Engineer: A binder has to displace water from its site and repay that cost with well-matched polar and nonpolar contacts. Here that problem is posed by a metal-binding protein from Pseudomonadota, and the candidate is a helical minibinder of 63 residues.

The target sequence is: MKLPAEFLSKTGLLCSLLFAATVQAAQVELWKDPNCGCCLEWAKHMEQNGFEVKIHNSGNEEQRAALGITPKYGSCHTATVEGYALEGHVPAAEVKRLLREKPDALGLAVPAMPVGSPGMDNPYYQGRQDPYEVLLLQKDGSSSVYQSYPEKK

The starting binder is: MDKLVEEFELEIKKMKKKKVDKSAFDMVFDEYMWLIKRNSKDEKEFEKYKKKLKDLFKKYYLQ

Co-folded model of the target and the binder:
């Protein structure tokens, strides 16, 4: 007795749909100085939020320049995710928002290292949070506020 | 710049007395290293103050 071709076709289609339905964690490439502890804490924050992080211990100045991020936006580490630049201690929530919205932009930045941002939130600071903004960087060198911390109403 | 080094020394002495963990030391050291880098006029000045921070870190944390 021969199996009908329709049965085999339905089985193959089902397997294809299952693979297409899975969303893999986005991969983050991270450049930092070898001894940067807050950079590692940011990497942990990203991993705890479903990202995979690959670390390059070669410093970040060359990579920041190569991505076209001007020095005024600079921080202690530089990363990329799905073609976007990430400069500094960007909260994973805003990275997830970036990847959902997919704007025609360079990426995100949190300039400097604000206390209370991800990776700058050691219990020694007892929950202190300095105000900061996540900036949406445009390819022309301009920027706009993507999210304020703490959130403004 | 000398104010930043003085501030760092006061903070790391306080942290040593409190016996905080390594991650707190690393975070404060990274913060002041960035401030030195941002406020240095050239690479020579940055290297000078970078050495001062490293020496203070060694003096109070590693000893």
């Amino acid at each position: 007795m021969k199996l009908p071709a329709e049965f085999l076709s339905k089985t193959g289609l089902l397997c294809s749909l299952l693979f297409a339905a899975t969303v893999q964690a986005a991969q983050v490439e991270l450049w930092k100085d070898p001894n940067c502890g807050c950079c590692l804490e940011w990497a942990k924050h990203m991993e705890q939020n479903g990202f995979e992080v690959k670390i390059h211990n070669s410093g970040n100045e060359e990579q920041r320049a190569a991505l076209g991020i001007t020095p005024k936006y600079g921080s202690c580490h530089t990363a990329t995710v799905e073609g976007y630049a990430l400069e500094g201690h960007v909260p994973a929530a805003e990275v997830k928002r970036l990847l959902r919205e997919k704007p025609d932009a360079l990426g995100l930045a949190v300039p400097a290292m604000p206390v209370g941002s991800p990776g700058m939130d050691n219990p020694y600071y007892q929950g202190r949070q300095d105000p900061y903004e996540v900036l949406l960087l445009q390819k022309d060198g301009s920027s706009s506020v993507y999210q304020s911390y703490p959130e403004k109403k | 710049m000398d104010k930043l080094v003085e501030e760092f020394e006061l903070e790391i002495k306080k942290m040593k007395k409190k016996k905080v963990d390594k991650s707190a030391f690393d975070m404060v050291f990274d913060e002041y290293m960035w401030l030195i880098k941002r406020n240095s006029k050239d690479e020579k000045e940055f290297e000078k103050y970078k050495k001062k921070l490293k020496d203070l870190f060694k003096k109070y944390y590693l000893q």

Analyst: Every effect I describe rests on how a structure prediction model rates the interface, so structures and outcomes alike are computed, not measured.

Engineer: The first round is E11F+D30L, making two acidic binder residues hydrophobic, in helices 1 and 2. What happens?

Analyst: The starting design, our baseline, has no dependable placement on the target, so none of its residues has assignable contacts. The variant ranks worse and is not reliably placed either. The baseline changes only when a variant outranks it.

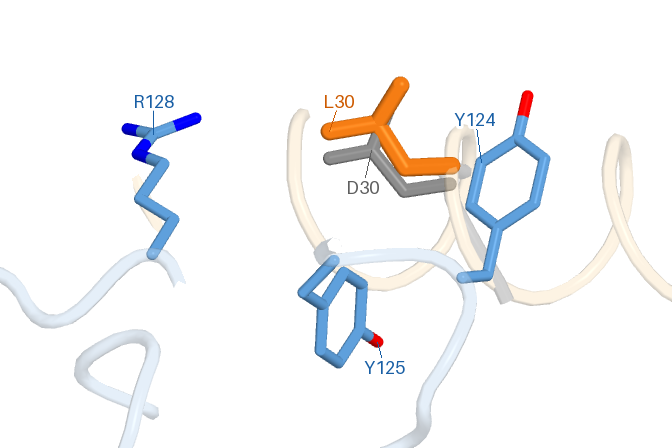
D30L near target Tyr124, Tyr125 and Arg128, with the old binder overlaid on the new pose, the old side chain gray, the new orange and target residues blue. Only one of the repeated predictions is pictured each time, with dashes for its possible hydrogen bonds; only those that persist from model to model count as bonds in the text.

Engineer: What about M15I+M27N+R38T, with a branched residue in helix 1 and two shorter, polar ones in helix 2?

Analyst: It is a poorer predicted binder. Its position stays uncertain, so contacts offer no explanation.

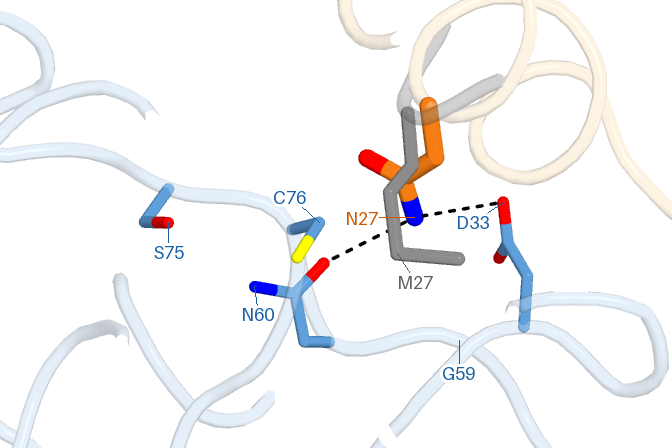
M27N near target Asp33, Gly59, Asn60, Ser75 and Cys76, with the old binder overlaid on the new pose.

Engineer: V20M+S23D lengthens a binder loop residue and adds an acid to helix 2. How does it fare?

Analyst: It ranks worse, again without a trustworthy docking.

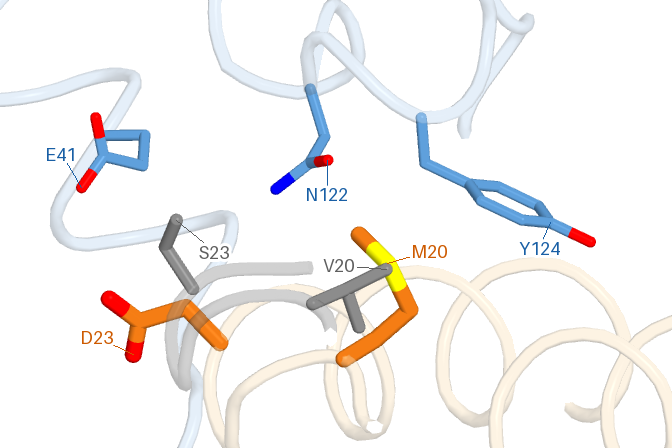
V20M+S23D with target Glu41, Asn122 and Tyr124.

Engineer: And E11M+A24F, adding nonpolar surface to helices 1 and 2?

Analyst: That gives a poorer predicted binder, and neither new side chain finds a definite partner.

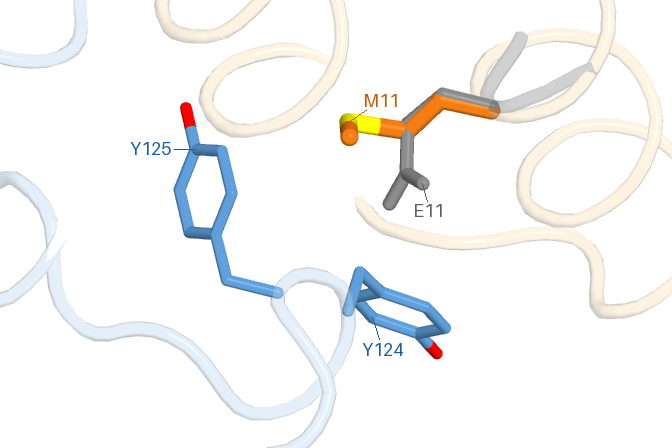
E11M near target Tyr124 and Tyr125, with the old binder overlaid on the new pose.

Engineer: E11R+K37Q reverses a charge in helix 1 and removes one from helix 2. The result?

Analyst: The pair ranks worse. With the placement unresolved, I cannot blame either charge.

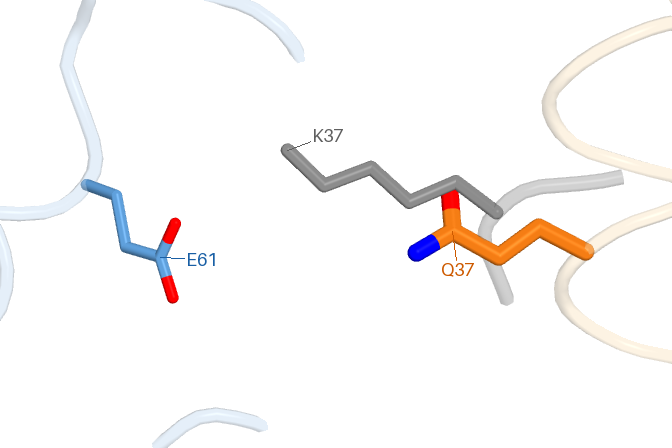
K37Q with target Glu61.

Engineer: What does A24E+D30L+E31L do, adding one acid to helix 2 while turning two others into leucines?

Analyst: It makes a poorer predicted binder, with no interface firm enough to interpret.

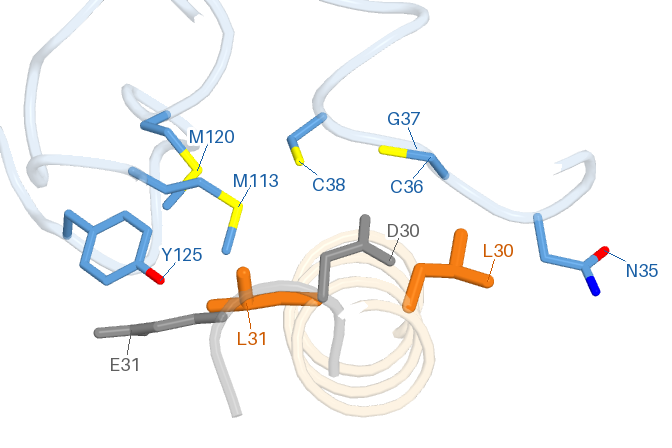
D30L+E31L with target residues including Gly37, Cys38, Met113 and Met120.

Engineer: How about M15I+K37Y, pairing isoleucine in helix 1 with an aromatic ring in helix 2?

Analyst: This ranks worse than the start, and where it sits remains unclear.

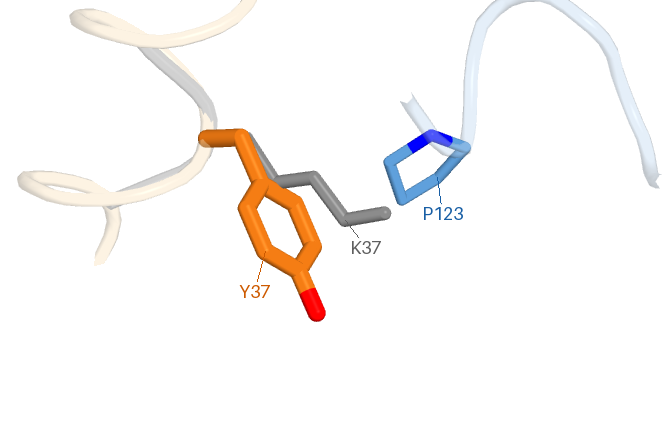
K37Y near target Pro123, with the old binder overlaid on the new pose.

Engineer: K19G+E31L+K58Y removes charges from the loop, helix 2 and helix 3. What follows?

Analyst: It ranks far better and becomes the baseline, now with a defined pose. Binder Leu31 rests against target Met113 and Met120, while binder Gly19 and Tyr58 make no consistent contact. Leucine plausibly suits those greasy methionines better than a carboxylate, which is costly to bury. Still, no replacement is isolated, and E31L does not rescue the variant carrying A24E+D30L.

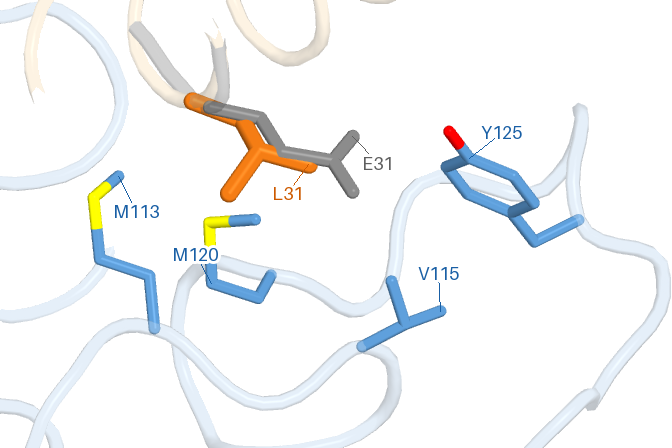
E31L with target Met113, Val115, Met120 and Tyr125.

Engineer: What do the two charged residues replaced in E11L+R38M touch, and how does the variant compare?

Analyst: Binder Glu11 lies against target Tyr124 and hydrogen-bonds to it, and binder Arg38 grazes target Ala112. The variant is a far poorer predicted binder and loses its defined pose. Leucine cannot make that hydrogen bond, which may matter, though R38M could contribute.

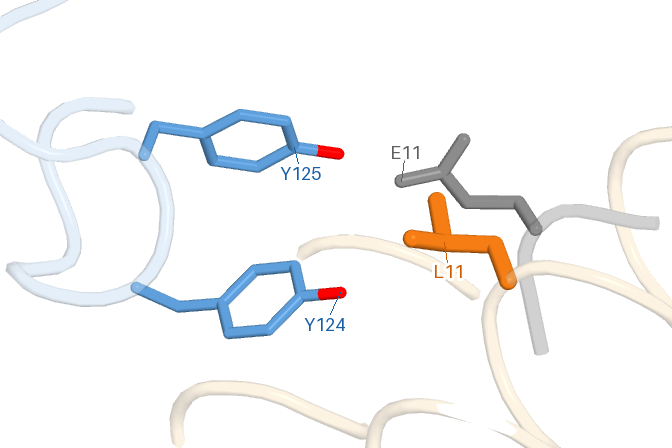
E11L with target Tyr124 and Tyr125.

Engineer: And M27W+L31I, which keeps both helix 2 positions hydrophobic but reshapes them?

Analyst: Binder Met27 contacts target Met120, Asn122 and Tyr125, and binder Leu31 sits on the methionine pair. The design ranks far worse, with no reliable placement. The bulky indole may not fit, or isoleucine's branch near the backbone may spoil the packing.

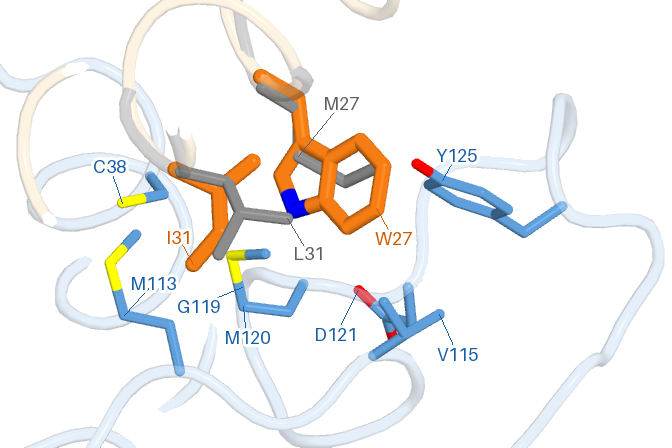
M27W+L31I overlaid on the earlier design's pose, with target residues including Met113, Met120 and Tyr125.

Engineer: V20Y+M27N puts a ring in the loop and a small amide in helix 2. What comes of it?

Analyst: Binder Val20 touches target Tyr124, and Met27 has the contacts just described. This is a better predicted binder and the new baseline. Binder Tyr20 still meets Tyr124. Binder Asn27 keeps methionine's partners and adds hydrogen bonds to target Tyr125 and the Gly119 backbone.

Elsewhere, binder Lys14 and Val28 reach target Tyr124, and the binder's Ser23 backbone bonds to target Asn122, while binder Trp34 loses its hydrogen bond to the target's Ser75 backbone. The amide probably satisfies polar groups on the target loop, but V20Y may share the credit, and M27N also appears in an earlier, poorer variant.

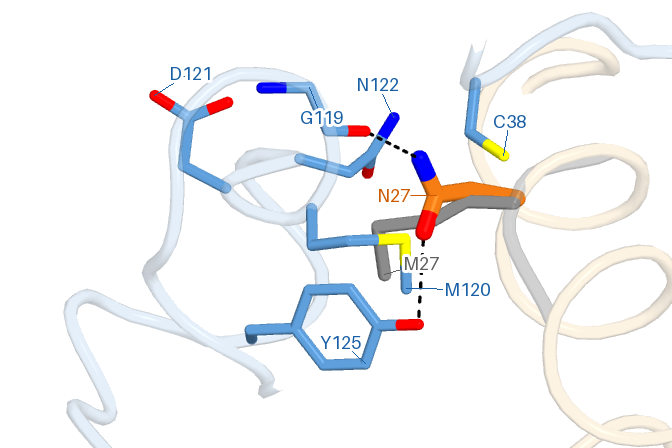
M27N with target residues including Gly119, Met120, Asn122 and Tyr125.

Engineer: What about N27H+K48E, an imidazole in helix 2 and a charge reversal in helix 3?

Analyst: Binder Asn27 holds those hydrogen bonds, whereas Lys48 has no lasting target partner. The variant ranks far worse and its docking becomes uncertain. I suspect the larger ring cannot reproduce the amide's geometry, although the charge change is not excluded.

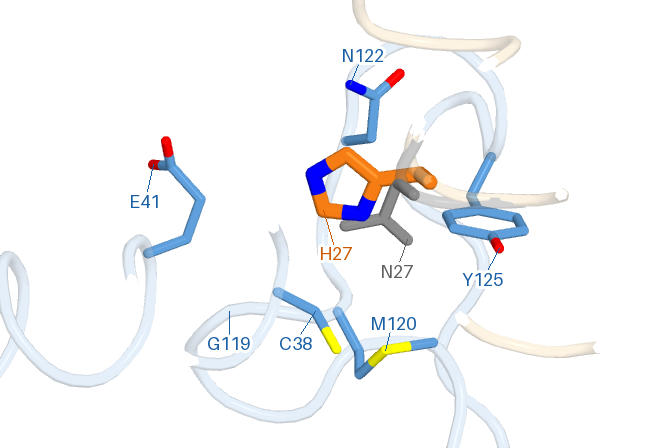
N27H with target residues including Gly119, Met120 and Tyr125.

Engineer: E11Q+K14M+R38M neutralizes three binder side chains. How does that rank?

Analyst: Binder Glu11 hydrogen-bonds to target Tyr124, binder Lys14 leans on the same residue, and binder Arg38 brushes target Lys72. The result is a far poorer predicted binder with no settled pose. Glutamine can still hydrogen-bond, so the carboxylate itself may matter, but R38M again confounds that reading.

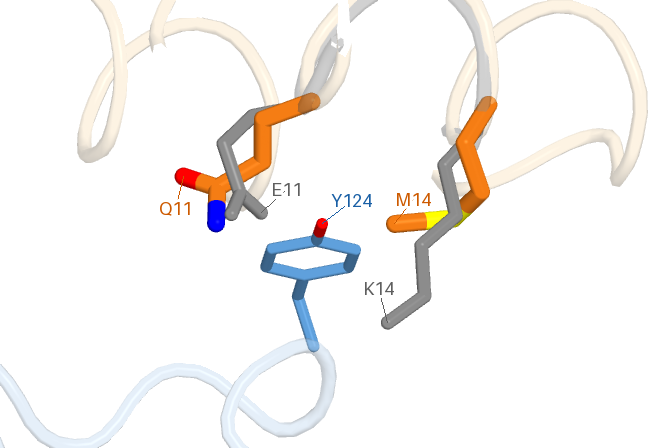
E11Q+K14M overlaid on the earlier design's pose, with target Tyr124.

Engineer: And K14N+E43K, shortening a helix 1 residue and reversing a helix 3 charge?

Analyst: Binder Lys14 lies on target Tyr124, and binder Glu43 has no regular contact. The ranking is about the same, so the baseline stays. Asn14 only skims the tyrosine, suggesting that close packing from this position is dispensable.

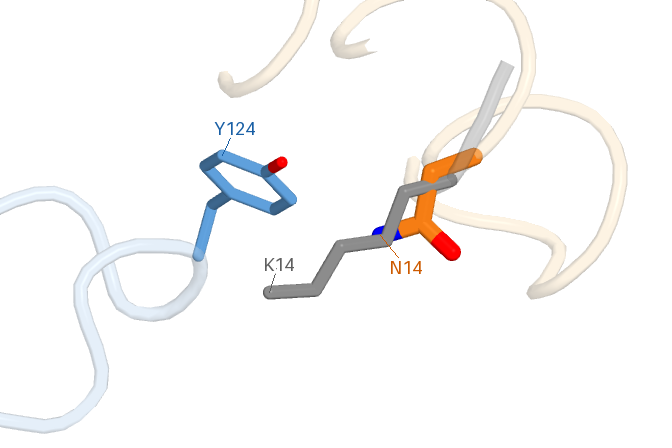
K14N with target Tyr124.

Engineer: K3E+M15I changes a charge and a hydrophobic shape in helix 1. What is the effect?

Analyst: Binder Lys3 has no persistent contact, while Met15 touches target Tyr124. The variant ranks better, and both replacements carry forward. Ile15 meets the same tyrosine and Glu3 gains no partner, so the contacts do not explain the gain. A less flexible side chain or the altered charge might help, though both variants with M15I on the starting design rank worse.

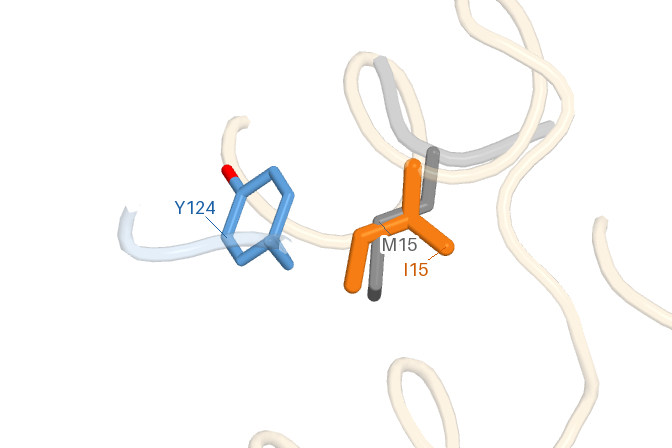
M15I with target Tyr124.

Engineer: How does K14N+R38T do, trading two long cations for short polar residues?

Analyst: Binder Lys14 still rests on target Tyr124, and binder Arg38 just reaches target Pro71, Lys72 and Gly74. It ranks about level, leaving the baseline unchanged. Asn14 hydrogen-bonds to Tyr124, Thr38 has no stable contact, and binder Trp34 loses its packing against target Cys76. Arginine therefore seems unnecessary at 38. That points toward binder Glu11 in the earlier large drops, unless methionine at 38 is itself harmful.

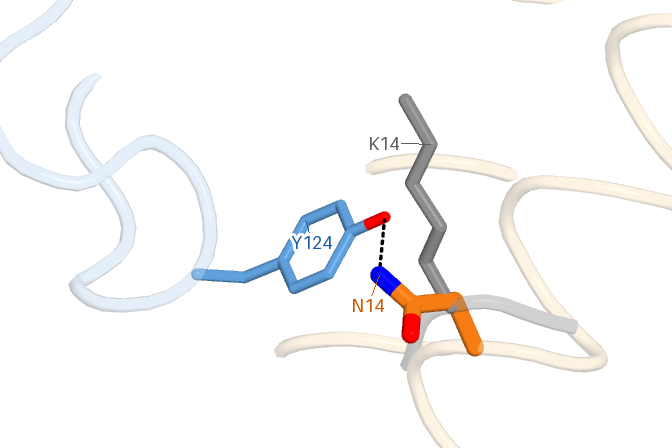
K14N beside target Tyr124.

Engineer: Y20D+A24F swaps the loop's ring for an acid and adds a ring to helix 2. What happens?

Analyst: Binder Tyr20 covers target Pro123 and Tyr124 and hydrogen-bonds to Gln126, while binder Ala24 lightly contacts target Asn122 and Tyr124. This ranks far worse. Phe24 packs against target Asn122, Pro123 and Tyr124, but Asp20 has no steady partner and binder Lys14 leaves Tyr124. Losing the loop's contacts probably costs more than the new ring supplies, or that ring may itself intrude.

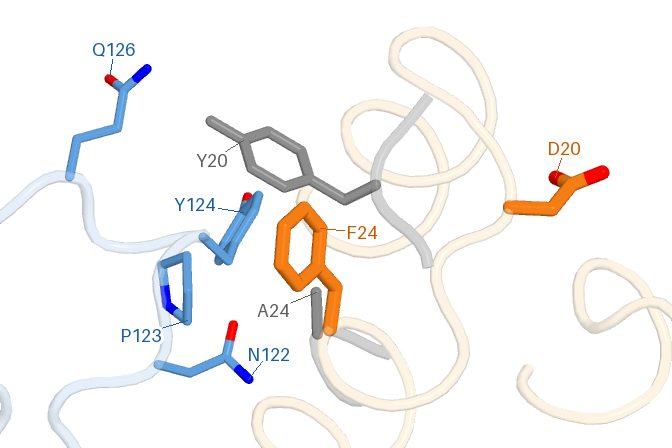
Y20D+A24F with target Asn122, Pro123, Tyr124 and Gln126.

Engineer: What about K14F+D30M+L31R, making two charged positions nonpolar and a nonpolar one charged?

Analyst: Binder Lys14 touches target Tyr124, and binder Leu31 the methionine pair. Binder Asp30 sits against target Cys38 and hydrogen-bonds to the backbone of Gly37 and Cys38. The variant is a far poorer predicted binder.

Phe14 keeps the tyrosine contact, and Met30 meets target Cys38 and Met113 without the backbone bonds. Arg31 packs against target Val115, Met120 and Tyr125 and hydrogen-bonds to that tyrosine, but lies close to target Arg128. Binder Trp34 also gains target Gly74. Lost backbone bonds and charge repulsion plausibly outweigh the added contacts.

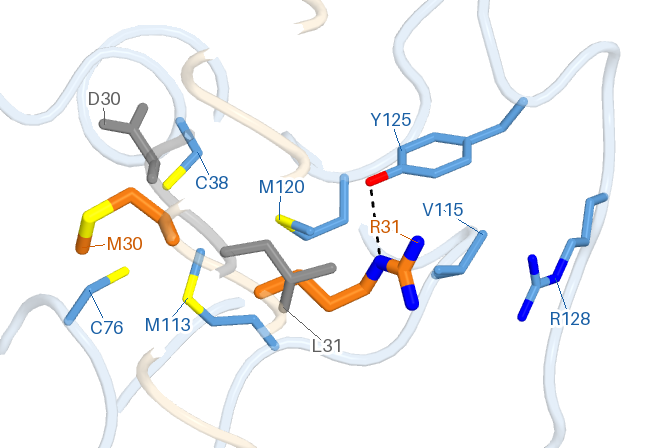
D30M+L31R with target residues including Cys38, Met113, Met120, Tyr125 and Arg128.

Engineer: Which design is best overall?

Analyst: The one carrying K3E+M15I+K19G+V20Y+M27N+E31L+K58Y. It ranks far better than the start and has a confidently predicted interface.

Its sequence is: MDELVEEFELEIKKIKKKGYDKSAFDNVFDLYMWLIKRNSKDEKEFEKYKKKLKDLFYKYYLQ

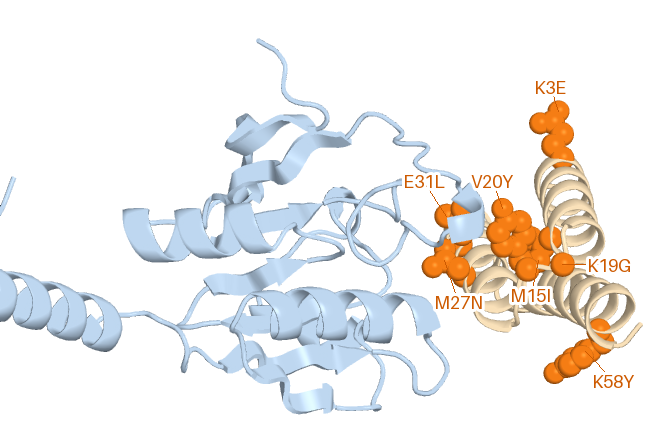
The whole final complex, with the target pale blue, the binder pale orange and side chains that differ from the start as orange spheres.

Engineer: So what does this target want from a binder?

Analyst: The predictions favor surrounding target Tyr124, here with binder Glu11, Lys14, Ile15, Tyr20 and Val28. That means a hydrogen-bonding acid at 11, nonpolar side chains at 15 and 28, and a ring at 20 that also reaches target Pro123 and Gln126.

Along binder helix 2, they favor leucine at 31 against target Met113 and Met120, with small polar residues nearby: Asn27 for target Gly119 and Tyr125, and Asp30 for the target backbone at Gly37 and Cys38. Binder Ser23 bonds to target Asn122, binder Trp34 covers target Ser75, Cys76, Ala112 and Met113, and binder Lys37 forms a salt bridge with target Glu61.

Binder positions 14 and 38 appear to tolerate short polar residues. The predictions disfavor variants that remove the acids at 11 or 30, put an acid at 20 or a ring at 24 or 27, or give 31 isoleucine or a positive charge. Since every round combines replacements, each of these preferences remains an inference.